# Substitutions in an antibody Fv against acetone carboxylase

An aspartate near the end of a helix stood out at this site on acetone carboxylase, ringed by the light-chain loops of the starting antibody Fv. All structures, and every judgment that a change raised, lowered or preserved binding, were computed rather than measured.

Target sequence: MSFDDEPVQCSRKGCRAPAEWVLVWNNPKIHTPDRRKTWMACGEHRDYLSEFLDIRGFLREVVPFSEFEG

Starting Fv: VH: EVQLVESGGGLVQPGGSLRLSCAASGFTVSDFYMNWVRQAPGKGLEWVGEIYQFGNDVTTHYAESVKGRFTISRDDSKNSLYLQMNSLKTEDTAVYYCARFPALRGFVGHPSHRIDPWGQGTTVTVSS VL: DIVMTQTPLSLSVTPGQPASISCKSSQSVLSKLGKNYLNWVLQKPGQSPQRLIYEASNRDSGVPDRFSGSGSGTDFTLKISRVEAEDVGVYYCMQYWGSVTFGQGTKLEIK

Co-folded model of the target and the binder:
């Protein structure tokens, strides 16, 4: 009933839509292989943000927000 | 209409400095990977560096041949990017292109987001 | 960094004959999303580079269907089924997975 009721928002700059997806990523030049960073994506920005991470070789997983155990 | 226009090229002596500009229209530069690519006379294409938005941070990367001497920056209010070139060497002589690549195909809607536009290039000559 | 090696570096082709250009990367450019982050770019004489093929095999709008790209991972090919005079220029493969590198270029000339 505390901050857990606040919606987590999409990570695209300027977007305020609720998260629907979690994008798990890692920068292999600076992170150990087991480091798991996350971005959040709404439905509209899921593919854009996933491609953005994937082009750098950072993308690890795309999972539904409701299924993420982070 | 998507367009990139480079300017600021010229003749400069070794050890000198020069600032190139790239004015973008038809898209927002902060949504994309933006690149500088150069081509020495009679030679192939060589990537110089990139600039992109990563979360709230502006991120740059550079080719080893220019690292520490060249700086890429962006002015979002003018929708423009810049290449500051310091400590110039004769081997920096080239045509310098501003380019948007790769396309981010997850952008919904506008067909202009699916192309990789290049500017016309601006020539830098470094000689005594 | 990923090194891109093109062969041949030069082609001289009789009009109407096929041409084939190979591009090999030192590491796979096949991404987590299953995309080959490799493009083919043509620079015609006196012009800026222009993309022909994206993601290894997808032809850009306005590119004639005599151009085709194929391959995956480390081995890629650009084919022109029937070379025409307007095809002259330098063809580059370009990878953009993790970093950006160009092949050396293949100059296509008409015999």

Binder residues are marked HC (heavy chain) or LC (light chain) and numbered sequentially along each chain; unmarked residues belong to the target. The aspartate, Asp54, shared its helix with Tyr48, Glu51, Phe52, Ile55 and Arg56. Each variant was compared with the parent sequence, the best design at that point.

## LC G98K

LC G98K, in CDR-L3, was examined first: predicted binding improved. The glycine backbone had hydrogen-bonded to Ile55 and Arg56. Lysine kept the Ile55 bond and lay against Arg56 and Gly57, so its long side chain probably helped by covering the end of the helix. The substitution was carried forward.

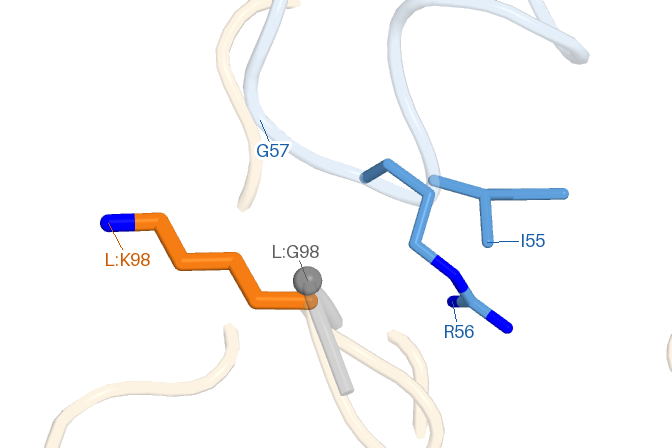
LC G98K beside Ile55, Arg56 and Gly57, with the old side chain gray, the new one orange and target residues blue. Here and below, any dashes link polar atoms that lie close in one sampled model; the description keeps to bonds found in a majority of the models.

## HC Y33M and LC K98D

The model said HC Y33M with LC K98D weakened the interface. Methionine touched Ile55 and Arg56 but gave up the tyrosine's packing and hydrogen bond with Phe52. LC Asp98 made no lasting contact, losing the backbone bond to Ile55. Either loss could have mattered, and the pair was dropped.

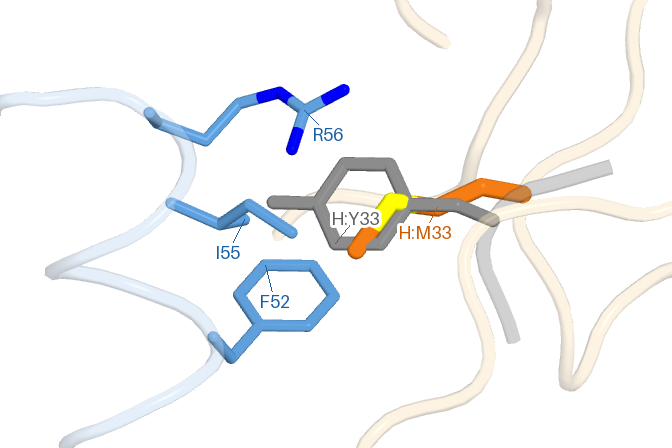
HC Y33M with target Phe52, Ile55 and Arg56.

## LC L33D and LC S99V

As a result of LC L33D and LC S99V, predicted affinity fell sharply, and the variant could not be placed reliably on the target. LC Leu33 had nestled among Ser50, Glu51, Asp54 and Leu59, whereas LC Ser99 only grazed Arg56. Repulsion between the new aspartate and the target's acids was plausible but unconfirmed. Neither substitution was kept.

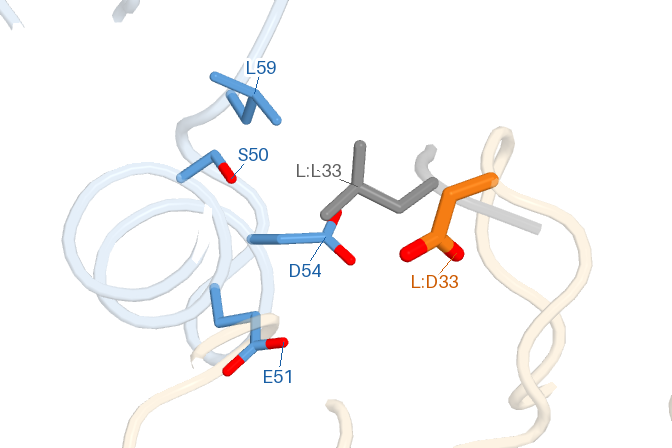
LC L33D overlaid on the parent's pose, with target Ser50, Glu51, Asp54 and Leu59.

## HC D31Y and HC F54Y

In modelled binding, the variant with HC D31Y and HC F54Y was impaired. HC Tyr31 rested against Arg12 and Lys13 in place of the aspartate's salt bridge to Arg12. HC Tyr54 kept Trp39 and Phe52 and added Trp25 and Phe58. The wider packing may not have repaid the lost charge pair, or a hydroxyl in nonpolar surroundings. The parent sequence stood.

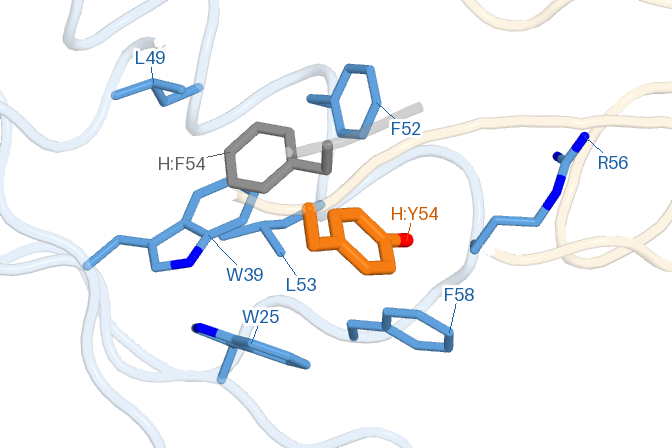
HC F54Y among target Trp25, Trp39, Phe52 and Phe58.

## HC G106A and LC S31R

For HC G106A with LC S31R, the consequence was much worse predicted binding. Alanine kept the backbone bond to Glu51 and reached Asp47. Arginine lost the serine's hydrogen bond to Asp54, and LC Lys98 let go of Ile55 and Gly57. The bulky arginine may have unsettled the light-chain loops, though it was not tested alone. Both were discarded.

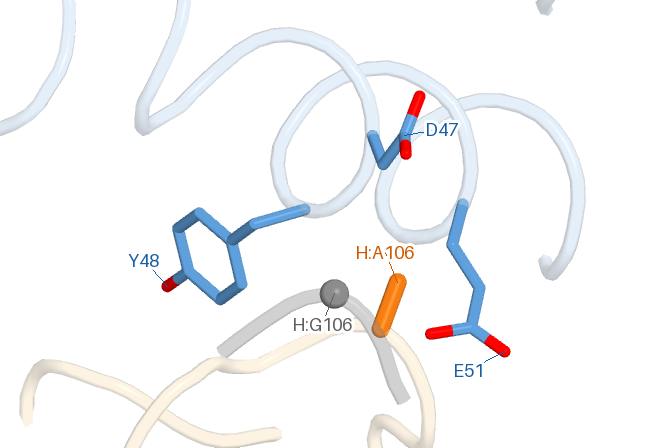
HC G106A with target Asp47, Tyr48 and Glu51.

## HC F54M and HC L104N

According to the model, HC F54M with HC L104N left the interface about as strong. Methionine kept the phenylalanine's Trp39 and Phe52 contacts and added Trp25 and Phe58. Asparagine traded the leucine's Phe52 contact for a hydrogen bond to the Tyr48 backbone, while HC Gly106 lost its bond to Glu51. Gains and losses may have cancelled, and the parent sequence stayed.

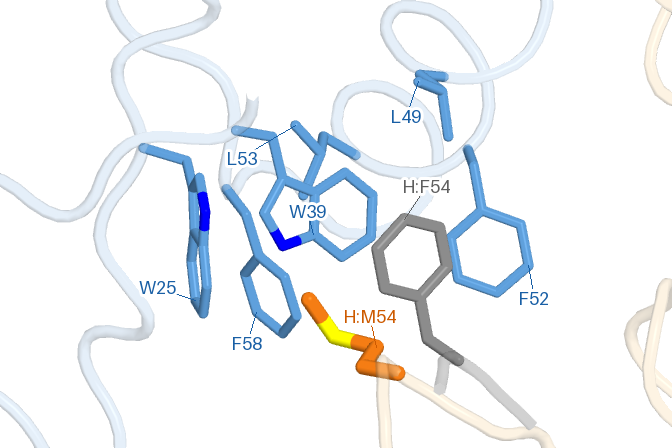
HC F54M among target Trp25, Trp39, Phe52 and Phe58.

## HC D31T and LC K35R

With HC D31T and LC K35R, computed affinity declined. Threonine retained the backbone bond to Tyr48 but could not form the salt bridge with Arg12. Arginine preserved the lysine's pairing with Glu51, making the lost Arg12 bridge the likelier cause, although peripheral packing on Glu44 and Arg60 also disappeared. Neither was adopted.

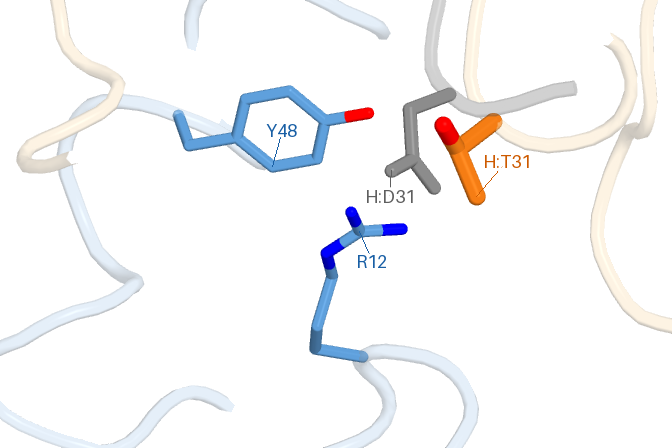
HC D31T with target Arg12 and Tyr48.

## HC Y33F and LC K32N

In predicted binding, the variant with HC Y33F and LC K32N was improved. Phenylalanine gave up the hydrogen bond to the Phe52 backbone but added Ile55 to the ring's contacts with Phe52 and Arg56. Asparagine kept the backbone bond to Asp54 and exchanged packing against Arg60 for a bond to the Leu59 backbone. Better ring packing or less positive charge near Arg60 could each have helped. Both entered the parent sequence.

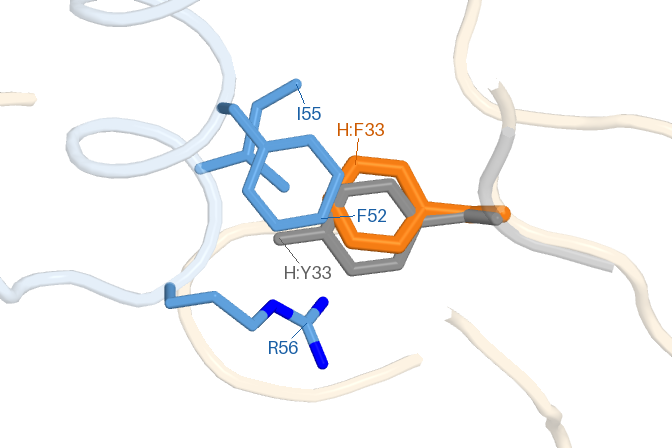
HC Y33F with target Phe52, Ile55 and Arg56.

## HC V108Q

HC V108Q was examined alone: predicted binding held. The CDR-H3 valine had leaned on Glu44, while glutamine found no stable partner. This contact at the edge of the site apparently contributed little. Valine was retained.

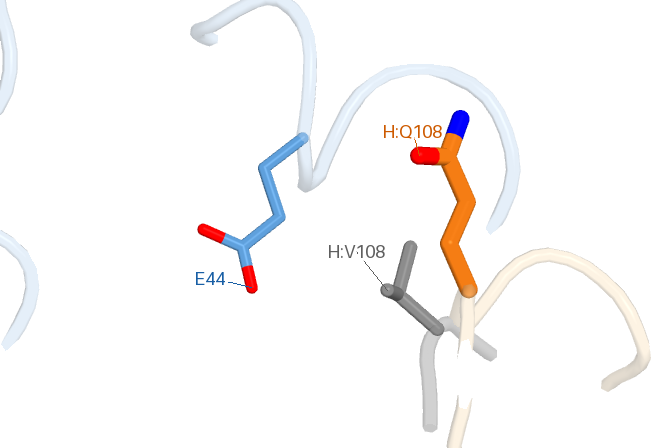
HC V108Q with target Glu44.

## LC S31G and LC W97F

The model said LC S31G with LC W97F strengthened the interface. Glycine surrendered the serine's hydrogen bond to Asp54, and the smaller ring shifted from Asp54 to Ile55 while staying on Gly57. HC Leu104 also reached Ile55, although HC Asp31 lost its bonds to Arg12 and Tyr48. Closer nonpolar packing around Ile55 may have outweighed the polar losses. Both substitutions were carried forward.

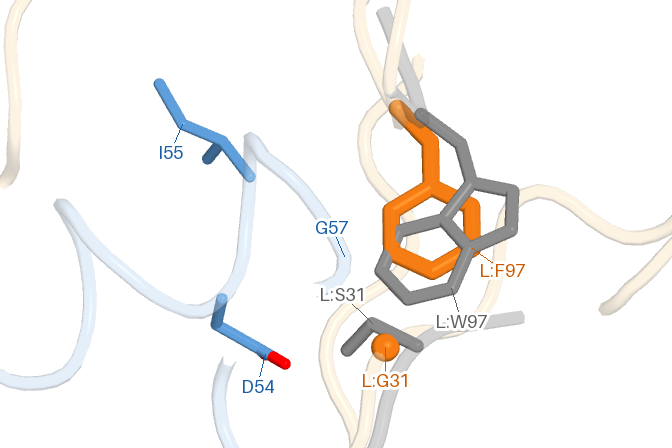
LC W97F and LC S31G with target Asp54, Ile55 and Gly57.

## HC L104A and LC K98L

As a result of HC L104A and LC K98L, predicted affinity dropped. HC Leu104 had spanned Tyr48, Glu51, Phe52 and Ile55, but alanine reached only Tyr48. LC Leu98 kept the backbone bond to Ile55 and lost Gly57. A gap over the helix seemed the likeliest cost, and the return of the Arg12 salt bridge did not rescue the variant. It was set aside.

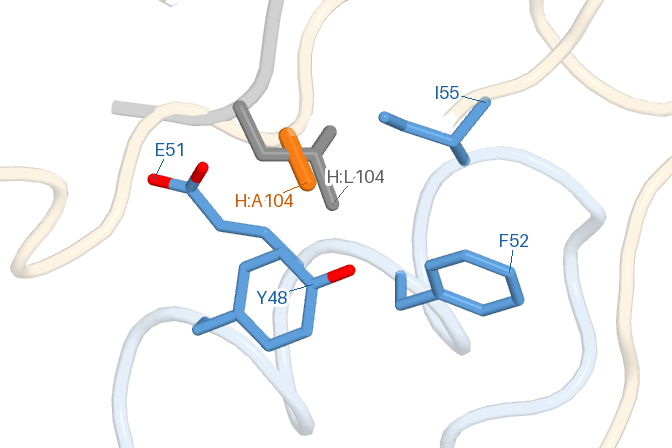
HC L104A with target Tyr48, Glu51, Phe52 and Ile55.

## HC F33M

In computed binding, the HC F33M variant was essentially unchanged. Methionine covered Phe52 and Ile55 as phenylalanine had, suggesting that nonpolar bulk sufficed without a ring. This also pointed to LC K98D in the earlier pairing with HC Y33M, though the background differed. Phenylalanine stayed.

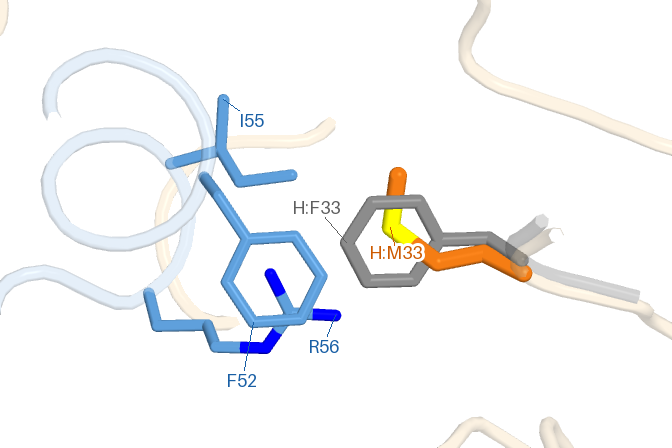
HC F33M with target Phe52, Ile55 and Arg56.

## LC N32W and LC F97Y

For LC N32W with LC F97Y, predicted binding held about level. Tryptophan kept the backbone bond to Asp54, stretched along Leu59 to Val62, and bonded to the backbone of Arg60 instead of Leu59. Tyrosine reproduced the phenylalanine's packing on Ile55 and Gly57. The contacts did not explain why the larger footprint brought no gain. Neither was kept.

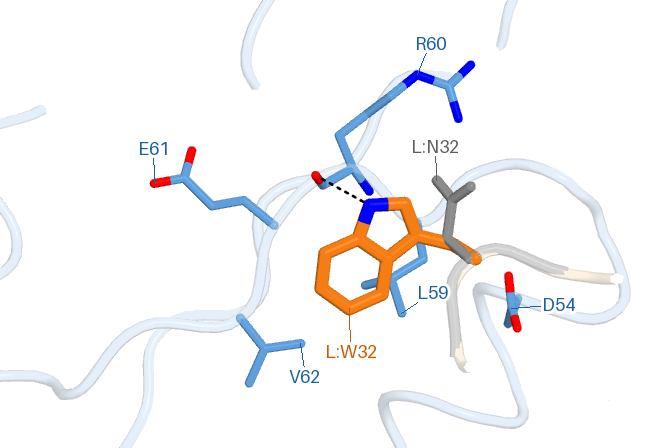
LC N32W with target Asp54 and Leu59 through Val62.

## LC N32K and LC K98G

In the model, LC N32K with LC K98G left the interface about as strong. Both restored starting residues. The bond to Leu59 gave way to packing and the Gly57 contact vanished, but the backbone bonds to Asp54 and Ile55 survived. The earlier benefit of LC Lys98 may therefore have depended on its surroundings. The parent sequence stood.

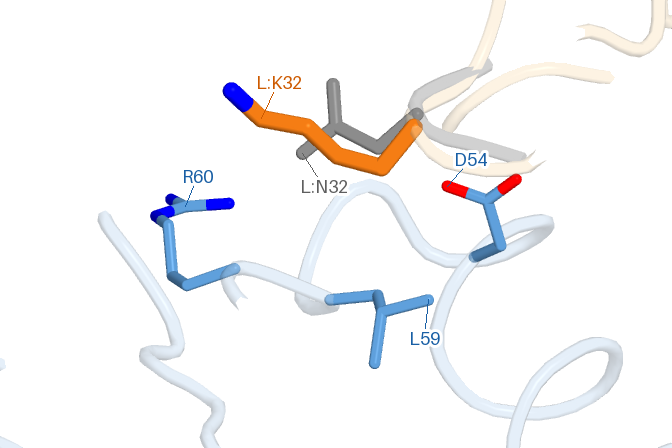
LC N32K with target Asp54, Leu59 and Arg60.

## LC L33F

With LC L33F, expected affinity fell. Leucine had fitted against Ser50, Glu51, Asp54 and Leu59. Phenylalanine lay instead along Leu59, Arg60 and Glu61, and the backbone bond to Asp54 was lost, as was the contact between HC Leu104 and Ile55. The ring was probably too large for the niche beside the helix. Leucine remained.

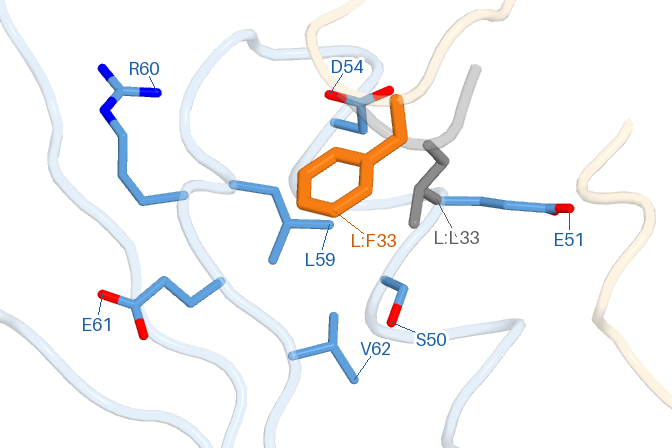
LC L33F with target Ser50, Glu51, Asp54 and Leu59 through Val62.

## HC R105N and HC G106N

In modelled binding, the variant with HC R105N and HC G106N was little changed. HC Asn105 bonded to Glu51 through its backbone, as arginine had, while HC Asn106 lost the glycine's bond to that residue. The remaining partners of Glu51 may have been enough. Neither substitution was adopted.

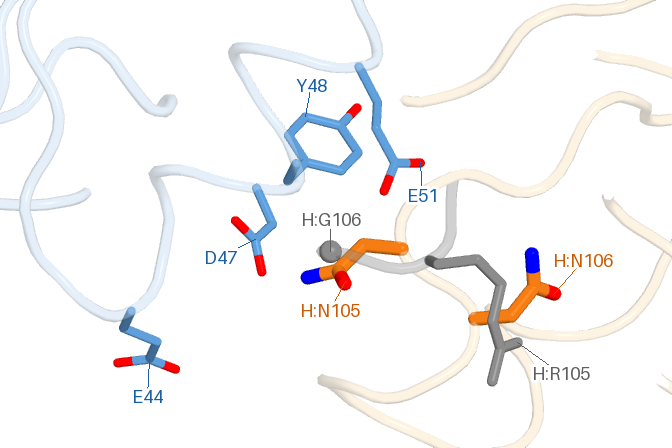
HC G106N and HC R105N with target Glu44, Asp47, Tyr48 and Glu51, the parent overlaid on the variant's pose.

## HC E50V

HC E50V was examined alone: predicted binding held. Valine lost the glutamate's salt bridge to Arg56 and made no persistent contact. Arg56 instead formed hydrogen bonds with HC His61 and the backbone of LC Lys98, which may have compensated. Glutamate was retained.

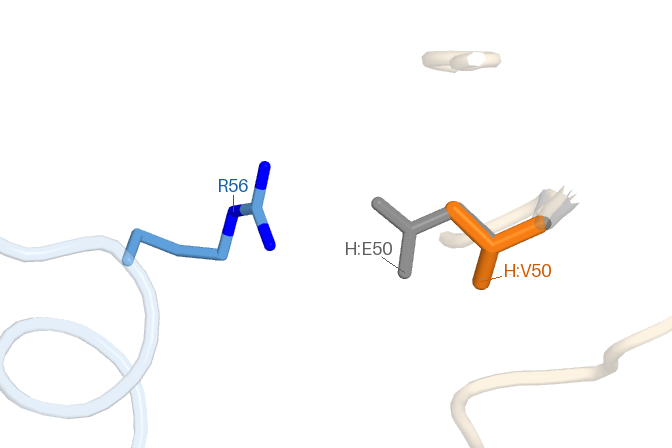
HC E50V with target Arg56.

## HC Y33F with LC S31G, K32N, W97F and G98K

The best design overall combined these substitutions. It was predicted to bind far better than the starting Fv, with a confidently modelled interface.

Final Fv: VH: EVQLVESGGGLVQPGGSLRLSCAASGFTVSDFFMNWVRQAPGKGLEWVGEIYQFGNDVTTHYAESVKGRFTISRDDSKNSLYLQMNSLKTEDTAVYYCARFPALRGFVGHPSHRIDPWGQGTTVTVSS VL: DIVMTQTPLSLSVTPGQPASISCKSSQSVLGNLGKNYLNWVLQKPGQSPQRLIYEASNRDSGVPDRFSGSGSGTDFTLKISRVEAEDVGVYYCMQYFKSVTFGQGTKLEIK

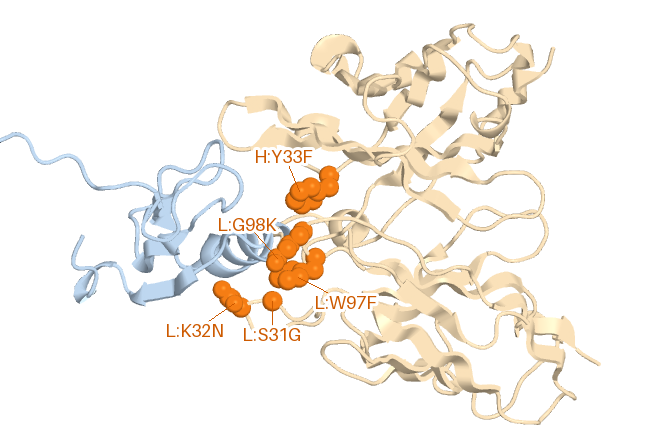
The final complex, with the target pale blue, the binder pale orange and side chains that differ from the start as orange spheres.

The predictions favored a close nonpolar cover over Phe52 and Ile55: phenylalanine or methionine at HC 33, leucine at HC 104, and phenylalanine or tyrosine at LC 97. On the flanks, HC Phe54 met the aromatic patch of Trp25, Trp39 and Phe58, and LC Leu33 filled the niche between the helix and Leu59.

The favored polar contacts centered on the helix's acids. LC Lys35 and the CDR-H3 backbone held Glu51, while LC Tyr37 and the backbone of LC 32 and 33 held Asp54. The backbone of LC 98 bonded to Ile55 with either lysine or glycine. LC 32 and HC 50, 105 and 108 tolerated the alternatives tried.

The predictions argued against phenylalanine at LC 33. Less certainly, because these came in pairs, they disfavored aspartate at LC 33 or 98, arginine at LC 31, alanine at HC 104 and replacement of HC Asp31. Overall, they favored side chains sized to fit the helix over those that merely touched more of the target.